The target was a DUF1570 domain-containing protein from Chloroflexota.

Target sequence, possibly a single domain of the protein: MRVLGRELADPFTEFWDEFSPDLTVTESDIENGLSTVFGDQGADATAPYEPRWMSLPDDDLAHHVAHELTHQVMVSRKYPKTMRGVGYPPNSAEARVGEDLEEMVLHPSLEVILEPFGFSHEFILNRMAEGARGGMSSAPVPDYGTPWHFTWAIRHCLLRMELPRHLWTPIETIYTERAPEAAALGRELLDIMLEVGWGGREQALEAMTRTRDCLSLDVQDKVLVLDTDTGRIL

Starting nanobody, numbered sequentially and not by an antibody scheme: DVQLVESGGGLVQPGGSLRLSCAASESFSKRKVMAWYRQGPGEQRELVAVIGRRGSTRYADSVKGRFTISRDNAKNMVYLLMSNLRPEDTAVYYCNRVFEGPWGQGTQVTVSS

Predicted complex (target, then binder):
Amino acid sequence: MRVLGRELADPFTEFWDEFSPDLTVTESDIENGLSTVFGDQGADATAPYEPRWMSLPDDDLAHHVAHELTHQVMVSRKYPKTMRGVGYPPNSAEARVGEDLEEMVLHPSLEVILEPFGFSHEFILNRMAEGARGGMSSAPVPDYGTPWHFTWAIRHCLLRMELPRHLWTPIETIYTERAPEAAALGRELLDIMLEVGWGGREQALEAMTRTRDCLSLDVQDKVLVLDTDTGRIL
Amino acid sequence: DVQLVESGGGLVQPGGSLRLSCAASESFSKRKVMAWYRQGPGEQRELVAVIGRRGSTRYADSVKGRFTISRDNAKNMVYLLMSNLRPEDTAVYYCNRVFEGPWGQGTQVTVSS
Repeated sequence: MRVLGRELADPFTEFWDEFSPDLTVTESDIENGLSTVFGDQGADATAPYEPRWMSLPDDDLAHHVAHELTHQVMVSRKYPKTMRGVGYPPNSAEARVGEDLEEMVLHPSLEVILEPFGFSHEFILNRMAEGARGGMSSAPVPDYGTPWHFTWAIRHCLLRMELPRHLWTPIETIYTERAPEAAALGRELLDIMLEVGWGGREQALEAMTRTRDCLSLDVQDKVLVLDTDTGRIL
Repeated sequence: DVQLVESGGGLVQPGGSLRLSCAASESFSKRKVMAWYRQGPGEQRELVAVIGRRGSTRYADSVKGRFTISRDNAKNMVYLLMSNLRPEDTAVYYCNRVFEGPWGQGTQVTVSS
């Protein structure tokens, strides 16, 4: 199957054949770099853009596209979502915390959906680890209780679930040295994720609600949880 | 209506063999990626073996060389041949499309001397 002028083979073609009936995205959309999958730069041939999609190895491009499309599969399966509280604009740090929480909760279920296809994990895991080390080493340590503090705690939990020990250990060291309170909160989030488990929409709903509450993000409706099956806001 | 039924589990000694079967409706399994999963007591459900639409197979590292997944599309059957069974293979085994609910009842495999 063609993606950004490149021919992608299995496992991507098998993933596409399995899930394309459940998607609104067409083969032509993927080939032409539809912005909902690749961002604005992928869909506009005349716009100046970073060629990051064009420079990826085939396996990495395949995995990235499958990952983004799996979010749409999860929508069709009624997985929950976070919503920002009405007091926060869409691009605020507060709105970002809700998006980060959603990703943390849904990511292990997303990976379970992808696992049968056998996409390479190596690129994604190395990119996650590199990004975390670079960002944490250069960024100011966020003050306790700020949106960036919650983002660091959420990232701690996500990276601990996803990274093998040799990639996680350097990151754990940075957390221990620079942000021990965020790490402690990240471990509390991990305890909830492990207790609830993943791989189903009901588990995701429980985990999303409990991790949101653990961060006190229910207070003043900072982060709302939408049960997409019933329409209830929790 | 039941979309799938797992069967063929039982009690077996270490080193023994079992063949699990998954009878699925045509609308559920035909031309789909199918997989066997297992869940031990107090554990998360884990992927065991996958069979693709075109017959490609993949296995968890813990079962490679011991387990064989196969399918018969004409009969809407998926099979898991398990050989050289170990106590750690004790679990409820489930057949499904790529982690799609609802799940069947599963079939219990117990490996014990």

All structures and effects on binding described here were predicted by computation, and none was measured.

## Mutant R58K

The binder's Arg58, in CDR2, hydrogen-bonded to the backbone of the target's Glu115 and Pro116 and lay against Phe117 and Gly118. Exchanging it for lysine was expected to hurt binding severely, and the starting design remained the parent sequence.

The mutant could not be placed reliably on the target. Since lysine preserved the positive charge, the loss probably reflected geometry: arginine's flat guanidinium group can bridge backbone carbonyls in a way that a single amino group cannot easily copy.

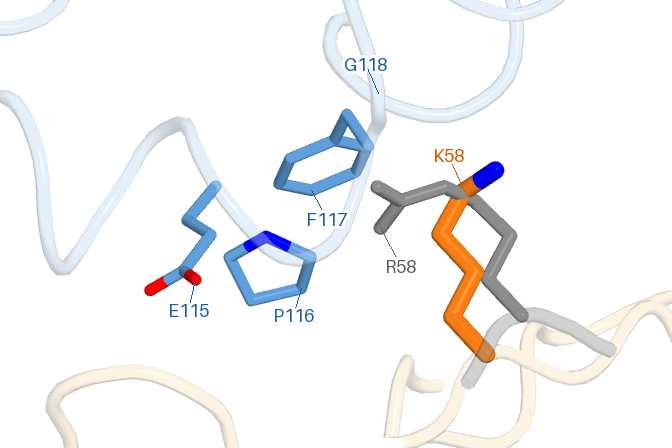
R58K beside the target's Glu115, Pro116, Phe117 and Gly118, with the old side chain in gray, the new one in orange and target residues in blue. Each close-up shows one of several predicted models, with close polar atoms joined by dashes; the discussion ignores those that don't recur across predictions.

## Mutant V50I

V50I added one carbon to the binder's Val50, a CDR2 residue that rested on the target's Pro116. The change was expected to hurt greatly and was dropped.

No dependable model of the complex emerged. The fit against the rigid proline ring may have left no room for a longer side chain, although no clash was actually established.

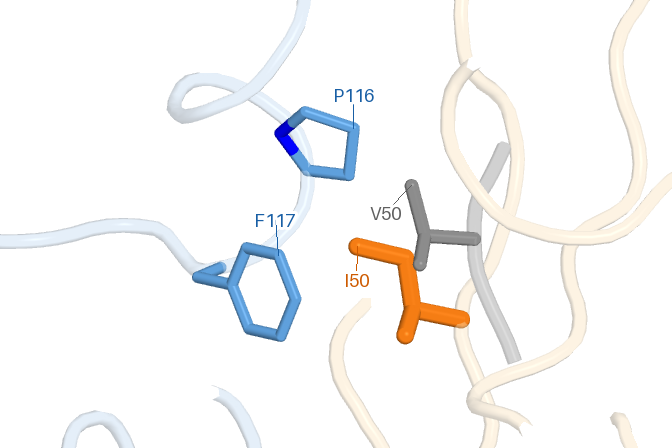
V50I with the target's Pro116 and Phe117.

## Mutant R31L/E100V

This mutant replaced two charged binder residues with hydrophobic ones. Arg31, in CDR1, had no consistent partner, whereas Glu100, in CDR3, lay along the target's Arg77 and formed a salt bridge with it. Together the changes were expected to hurt, and neither was kept.

The mutant's position on the target was uncertain. Valine cannot pair with the charge of Arg77, which offered a likely explanation, but a contribution from R31L could not be excluded.

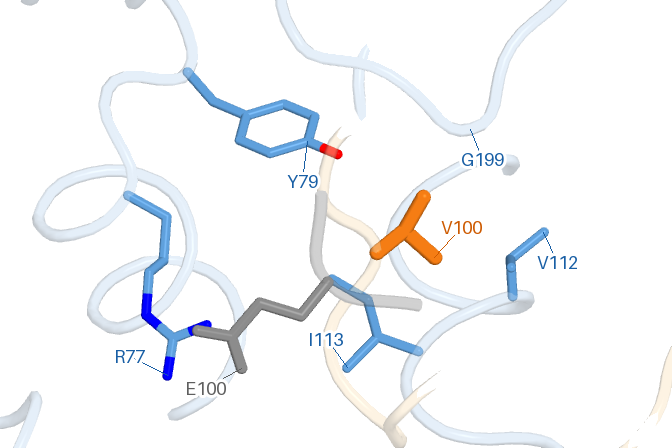
E100V among the target's Arg77, Tyr79, Val112, Ile113 and Gly199.

## Mutant G101D

G101D gave an acidic side chain to the binder's Gly101, a CDR3 residue with no lasting contact with the target. It was expected to help, and it entered the parent sequence.

Asp101 only grazed the target's Gly200 and Arg201, but the binder's Val98 gained a backbone hydrogen bond to the target's Arg77. Replacing a flexible glycine may have steadied the loop, perhaps assisted by a weak attraction to Arg201.

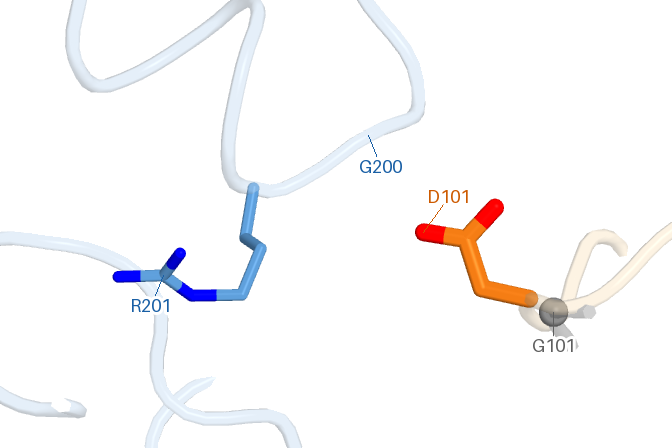
G101D near the target's Gly200 and Arg201.

## Mutant R58Q

In the new parent sequence, the binder's Arg58 donated a hydrogen bond to the backbone of the target's Pro116. Glutamine in its place was expected to hurt badly, so arginine stayed.

The prediction did not settle on a trustworthy binding mode. Glutamine can donate hydrogen bonds, but it is shorter than arginine and uncharged, and it probably could not engage the same backbone as well.

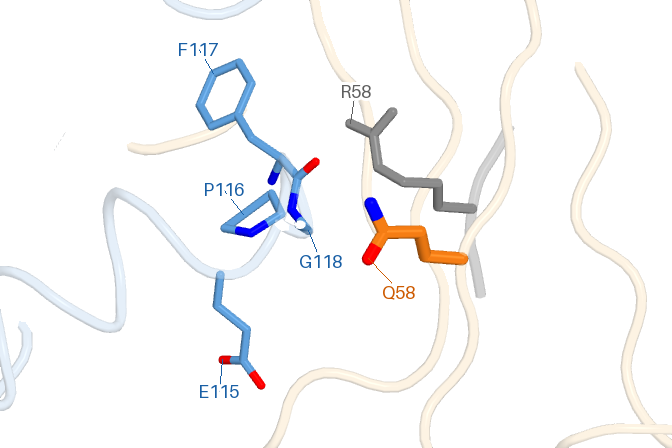
R58Q alongside the target segment from Glu115 to Gly118.

## Mutant R58Y

R58Y put an aromatic ring with a hydroxyl group where the binder's Arg58 had bonded to the main chain of the target's Pro116. The substitution was expected to hurt by a wide margin and was discarded.

There was no credible bound arrangement to inspect. Tyrosine might in principle have paired with the target's nearby Phe117, but its rigid ring was apparently a poor substitute for a long, flexible, charged donor.

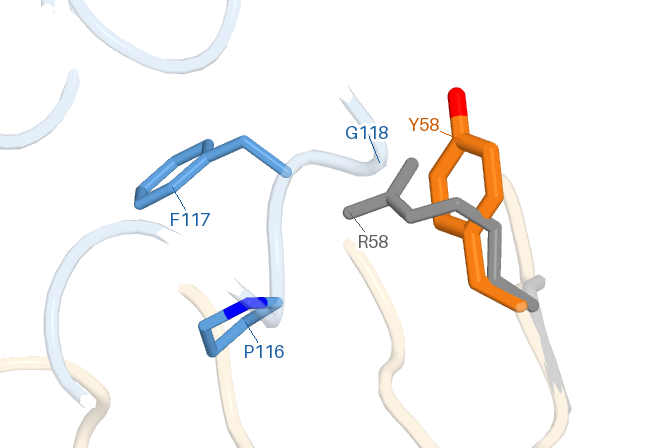
R58Y overlaid on the parent's pose, with the target's Pro116, Phe117 and Gly118.

## Mutant F99V

The binder's Phe99, in CDR3, contacted the target's Val112 and Gly199 and made a backbone hydrogen bond to Arg77. Shrinking it to valine was expected to hurt, and the parent sequence stood.

Val99 preserved the hydrogen bond and the contact with Val112 but no longer reached Gly199. Elsewhere, the binder's Lys32 lost touch with the target's Glu18. A small hydrophobic side chain seemed sufficient to maintain the binding mode, while covering this surface less fully than a ring.

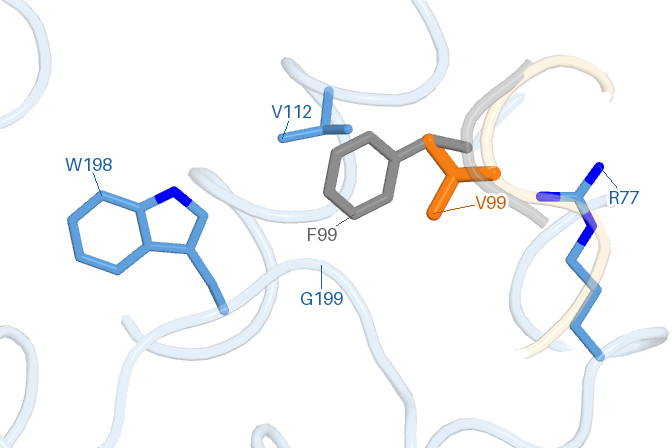
F99V with the target's Arg77, Val112, Trp198 and Gly199.

## Mutant R53I/R58V

Two arginines in the binder's CDR2 became branched hydrophobic residues. Arg53 had a backbone hydrogen bond to the target's Glu14 and lay against Asp17 in a salt bridge, while Arg58 bonded to the backbone of the target's Pro116. This pair was expected to hurt sharply and was not carried forward.

The complex could no longer be modelled with confidence. Neither new side chain could supply a charge or a hydrogen bond. Given the earlier results at position 58, R58V alone might have explained the loss, so the effect of R53I remained unknown.

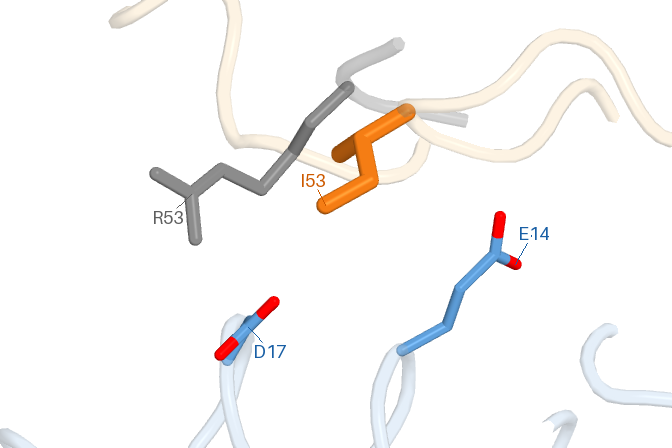
R53I beside the target's Glu14 and Asp17.

## Mutant F99K

F99K introduced a positive charge at the binder's Phe99, which touched the target's Val112 and Gly199 and had a backbone hydrogen bond to Arg77. Lysine was expected to hurt a great deal, and phenylalanine was retained.

Unlike the valine mutant, this one had no well-defined placement. Lysine probably combined the loss of the ring with the cost of bringing a charge close to nonpolar Val112 and like-charged Arg77.

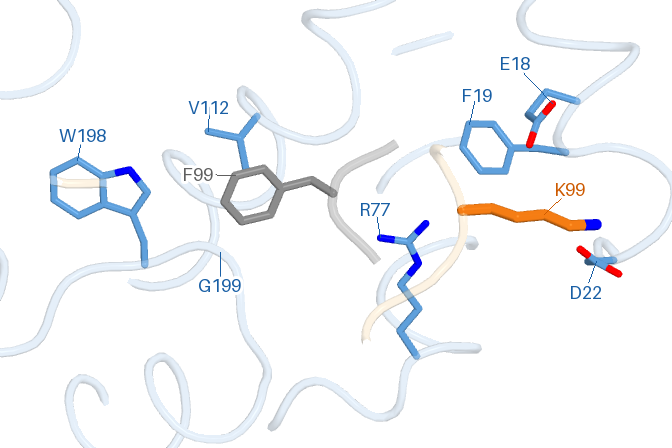
F99K overlaid on the parent's pose, among target residues including Phe19, Arg77, Val112 and Gly199.

## Mutant R58I

Here isoleucine replaced the binder's Arg58, the hydrogen-bond donor to the backbone of the target's Pro116. The parent sequence was left as it was, because the change was expected to hurt severely.

No reliable contacts could be assigned. Isoleucine's side chain cannot donate a hydrogen bond, and hydrophobic bulk apparently did not compensate. Taken with lysine, glutamine and tyrosine, it suggested that the site depended on arginine's particular combination of reach, shape and donors.

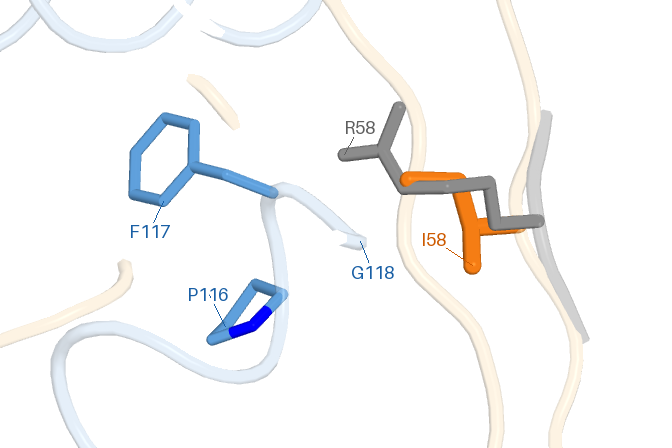
R58I superimposed on the parent's pose, next to the target's Pro116, Phe117 and Gly118.

## Mutant K32R

The binder's Lys32, in CDR1, leaned against the target's Glu18 without forming a salt bridge. Arginine at this position was expected to help, and K32R joined G101D in the parent sequence.

Arg32 kept the contact and added a salt bridge to Glu18. The charge had not changed, so the gain probably came from greater reach and from the good geometric match between a guanidinium group and a carboxylate.

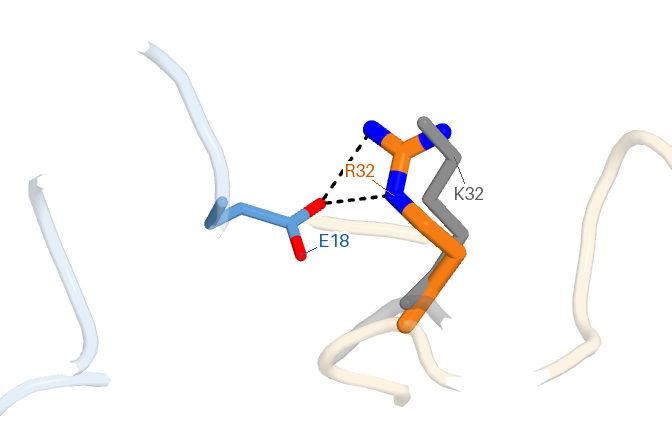
K32R with the target's Glu18.

## Mutant V98I/F99Y

Two neighbours in the binder's CDR3 were enlarged. Val98 sat against the target's Phe19, Ile113, Pro116 and Phe117, Phe99 met the target's Val112 and Gly199, and both made backbone hydrogen bonds to Arg77. The combination was expected to help, and both changes passed into the parent sequence.

Ile98 and Tyr99 had the same partners as their predecessors, so the contacts did not explain the gain. Isoleucine may have filled the hydrophobic patch more completely, or tyrosine may have offered a more polar edge to solvent, but neither change was tested alone.

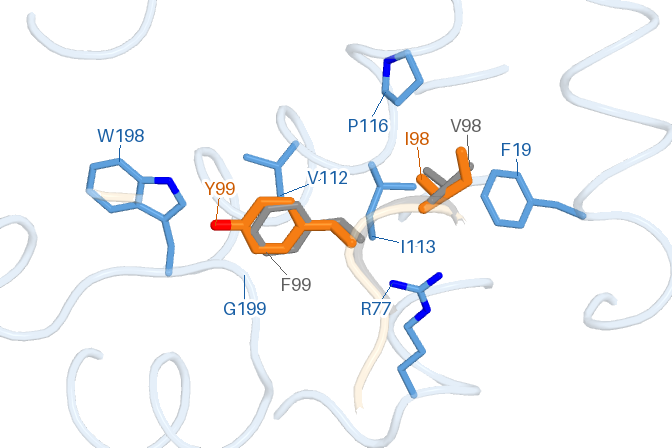
V98I and F99Y amid the target's Phe19, Arg77, Val112, Ile113, Pro116, Trp198 and Gly199.

## Mutant R32T/S56W

R32T shortened the binder's CDR1 arginine, which was salt-bridged to the target's Glu18, while S56W enlarged a CDR2 serine that only brushed the target's Glu14. These changes were expected to hurt heavily and were both set aside.

Trp56 lay against the target's Glu14 and Phe117, but Thr32 scarcely reached Glu18. The binder's Val33 also lost contact with Glu14, and its Arg53 lost both the backbone hydrogen bond to Glu14 and contact with Glu18. The missing salt bridge, displacement by the bulky tryptophan, or both could have outweighed the new packing.

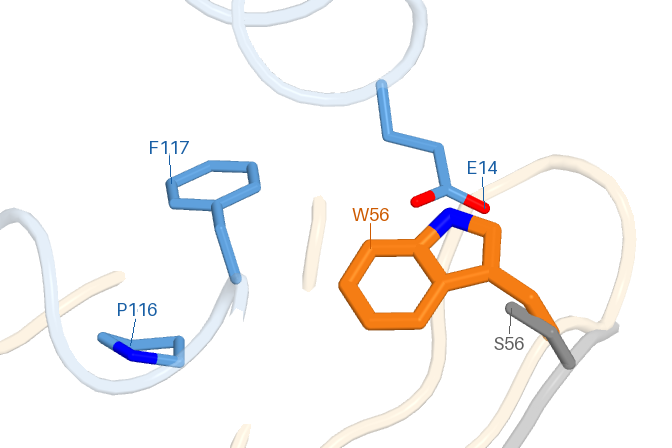
S56W near the target's Glu14, Pro116 and Phe117.

## Mutant E100A

E100A trimmed to a methyl group the binder's CDR3 glutamate, which ran alongside the target's Arg77 and paired with its charge. This was expected to hurt, and Glu100 was kept.

Ala100 made only marginal contact with Arg77, and the binder's Arg53 no longer rested on the target's Glu18. Loss of the salt bridge was the likeliest cause, consistent with the earlier double mutant containing E100V.

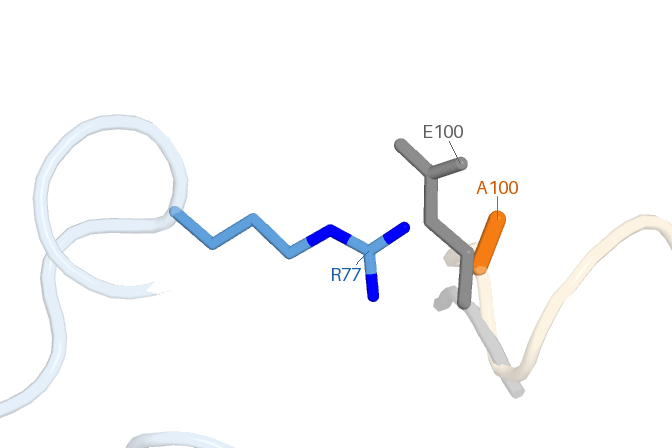
E100A beside the target's Arg77.

## The resulting design

The best design was the V98I/F99Y mutant, which also carried K32R and G101D. Relative to the starting nanobody, these changes together were expected to help greatly, and the interface was predicted with confidence.

Final sequence: DVQLVESGGGLVQPGGSLRLSCAASESFSKRRVMAWYRQGPGEQRELVAVIGRRGSTRYADSVKGRFTISRDNAKNMVYLLMSNLRPEDTAVYYCNRIYEDPWGQGTQVTVSS

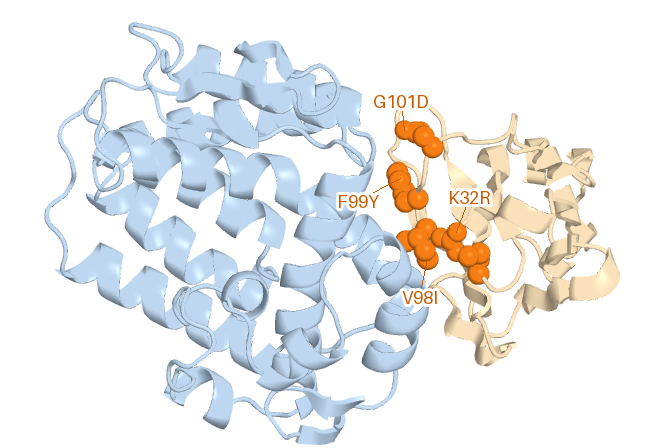
The whole final complex, with the target in pale blue, the binder in pale orange and the side chains that differ from the start as orange spheres.

The predictions favored a binder that met the target's acidic residues with arginines. In the final model, the binder's Arg32 and Arg53 formed salt bridges with Glu18, and its Arg54, never varied, did so with Asp10 and Asp17. The binder's Arg58 had a different role, bonding to the backbone of Glu115 and Pro116, and no substitute tried there was tolerated.

In CDR3, they favored a branched hydrophobic residue at position 98 against the target's Phe19, Ile113, Pro116 and Phe117, an aromatic ring at 99 across Val112 and Gly199, and glutamate at 100 opposite Arg77. Aspartate was preferred to glycine at 101, possibly for loop shape. The binder's Val33, Gln44 and Leu47 also contacted the target, but their preferences were untested.

The predictions argued against replacing the binder's Arg58, even with lysine, enlarging Val50 to isoleucine, putting a small or positive side chain at 99, removing the acid at 100, or combining a short residue at 32 with a bulky one at 56. The changes they favored preserved the existing hydrogen-bonding groups and charges while adding modestly to side-chain size or reach.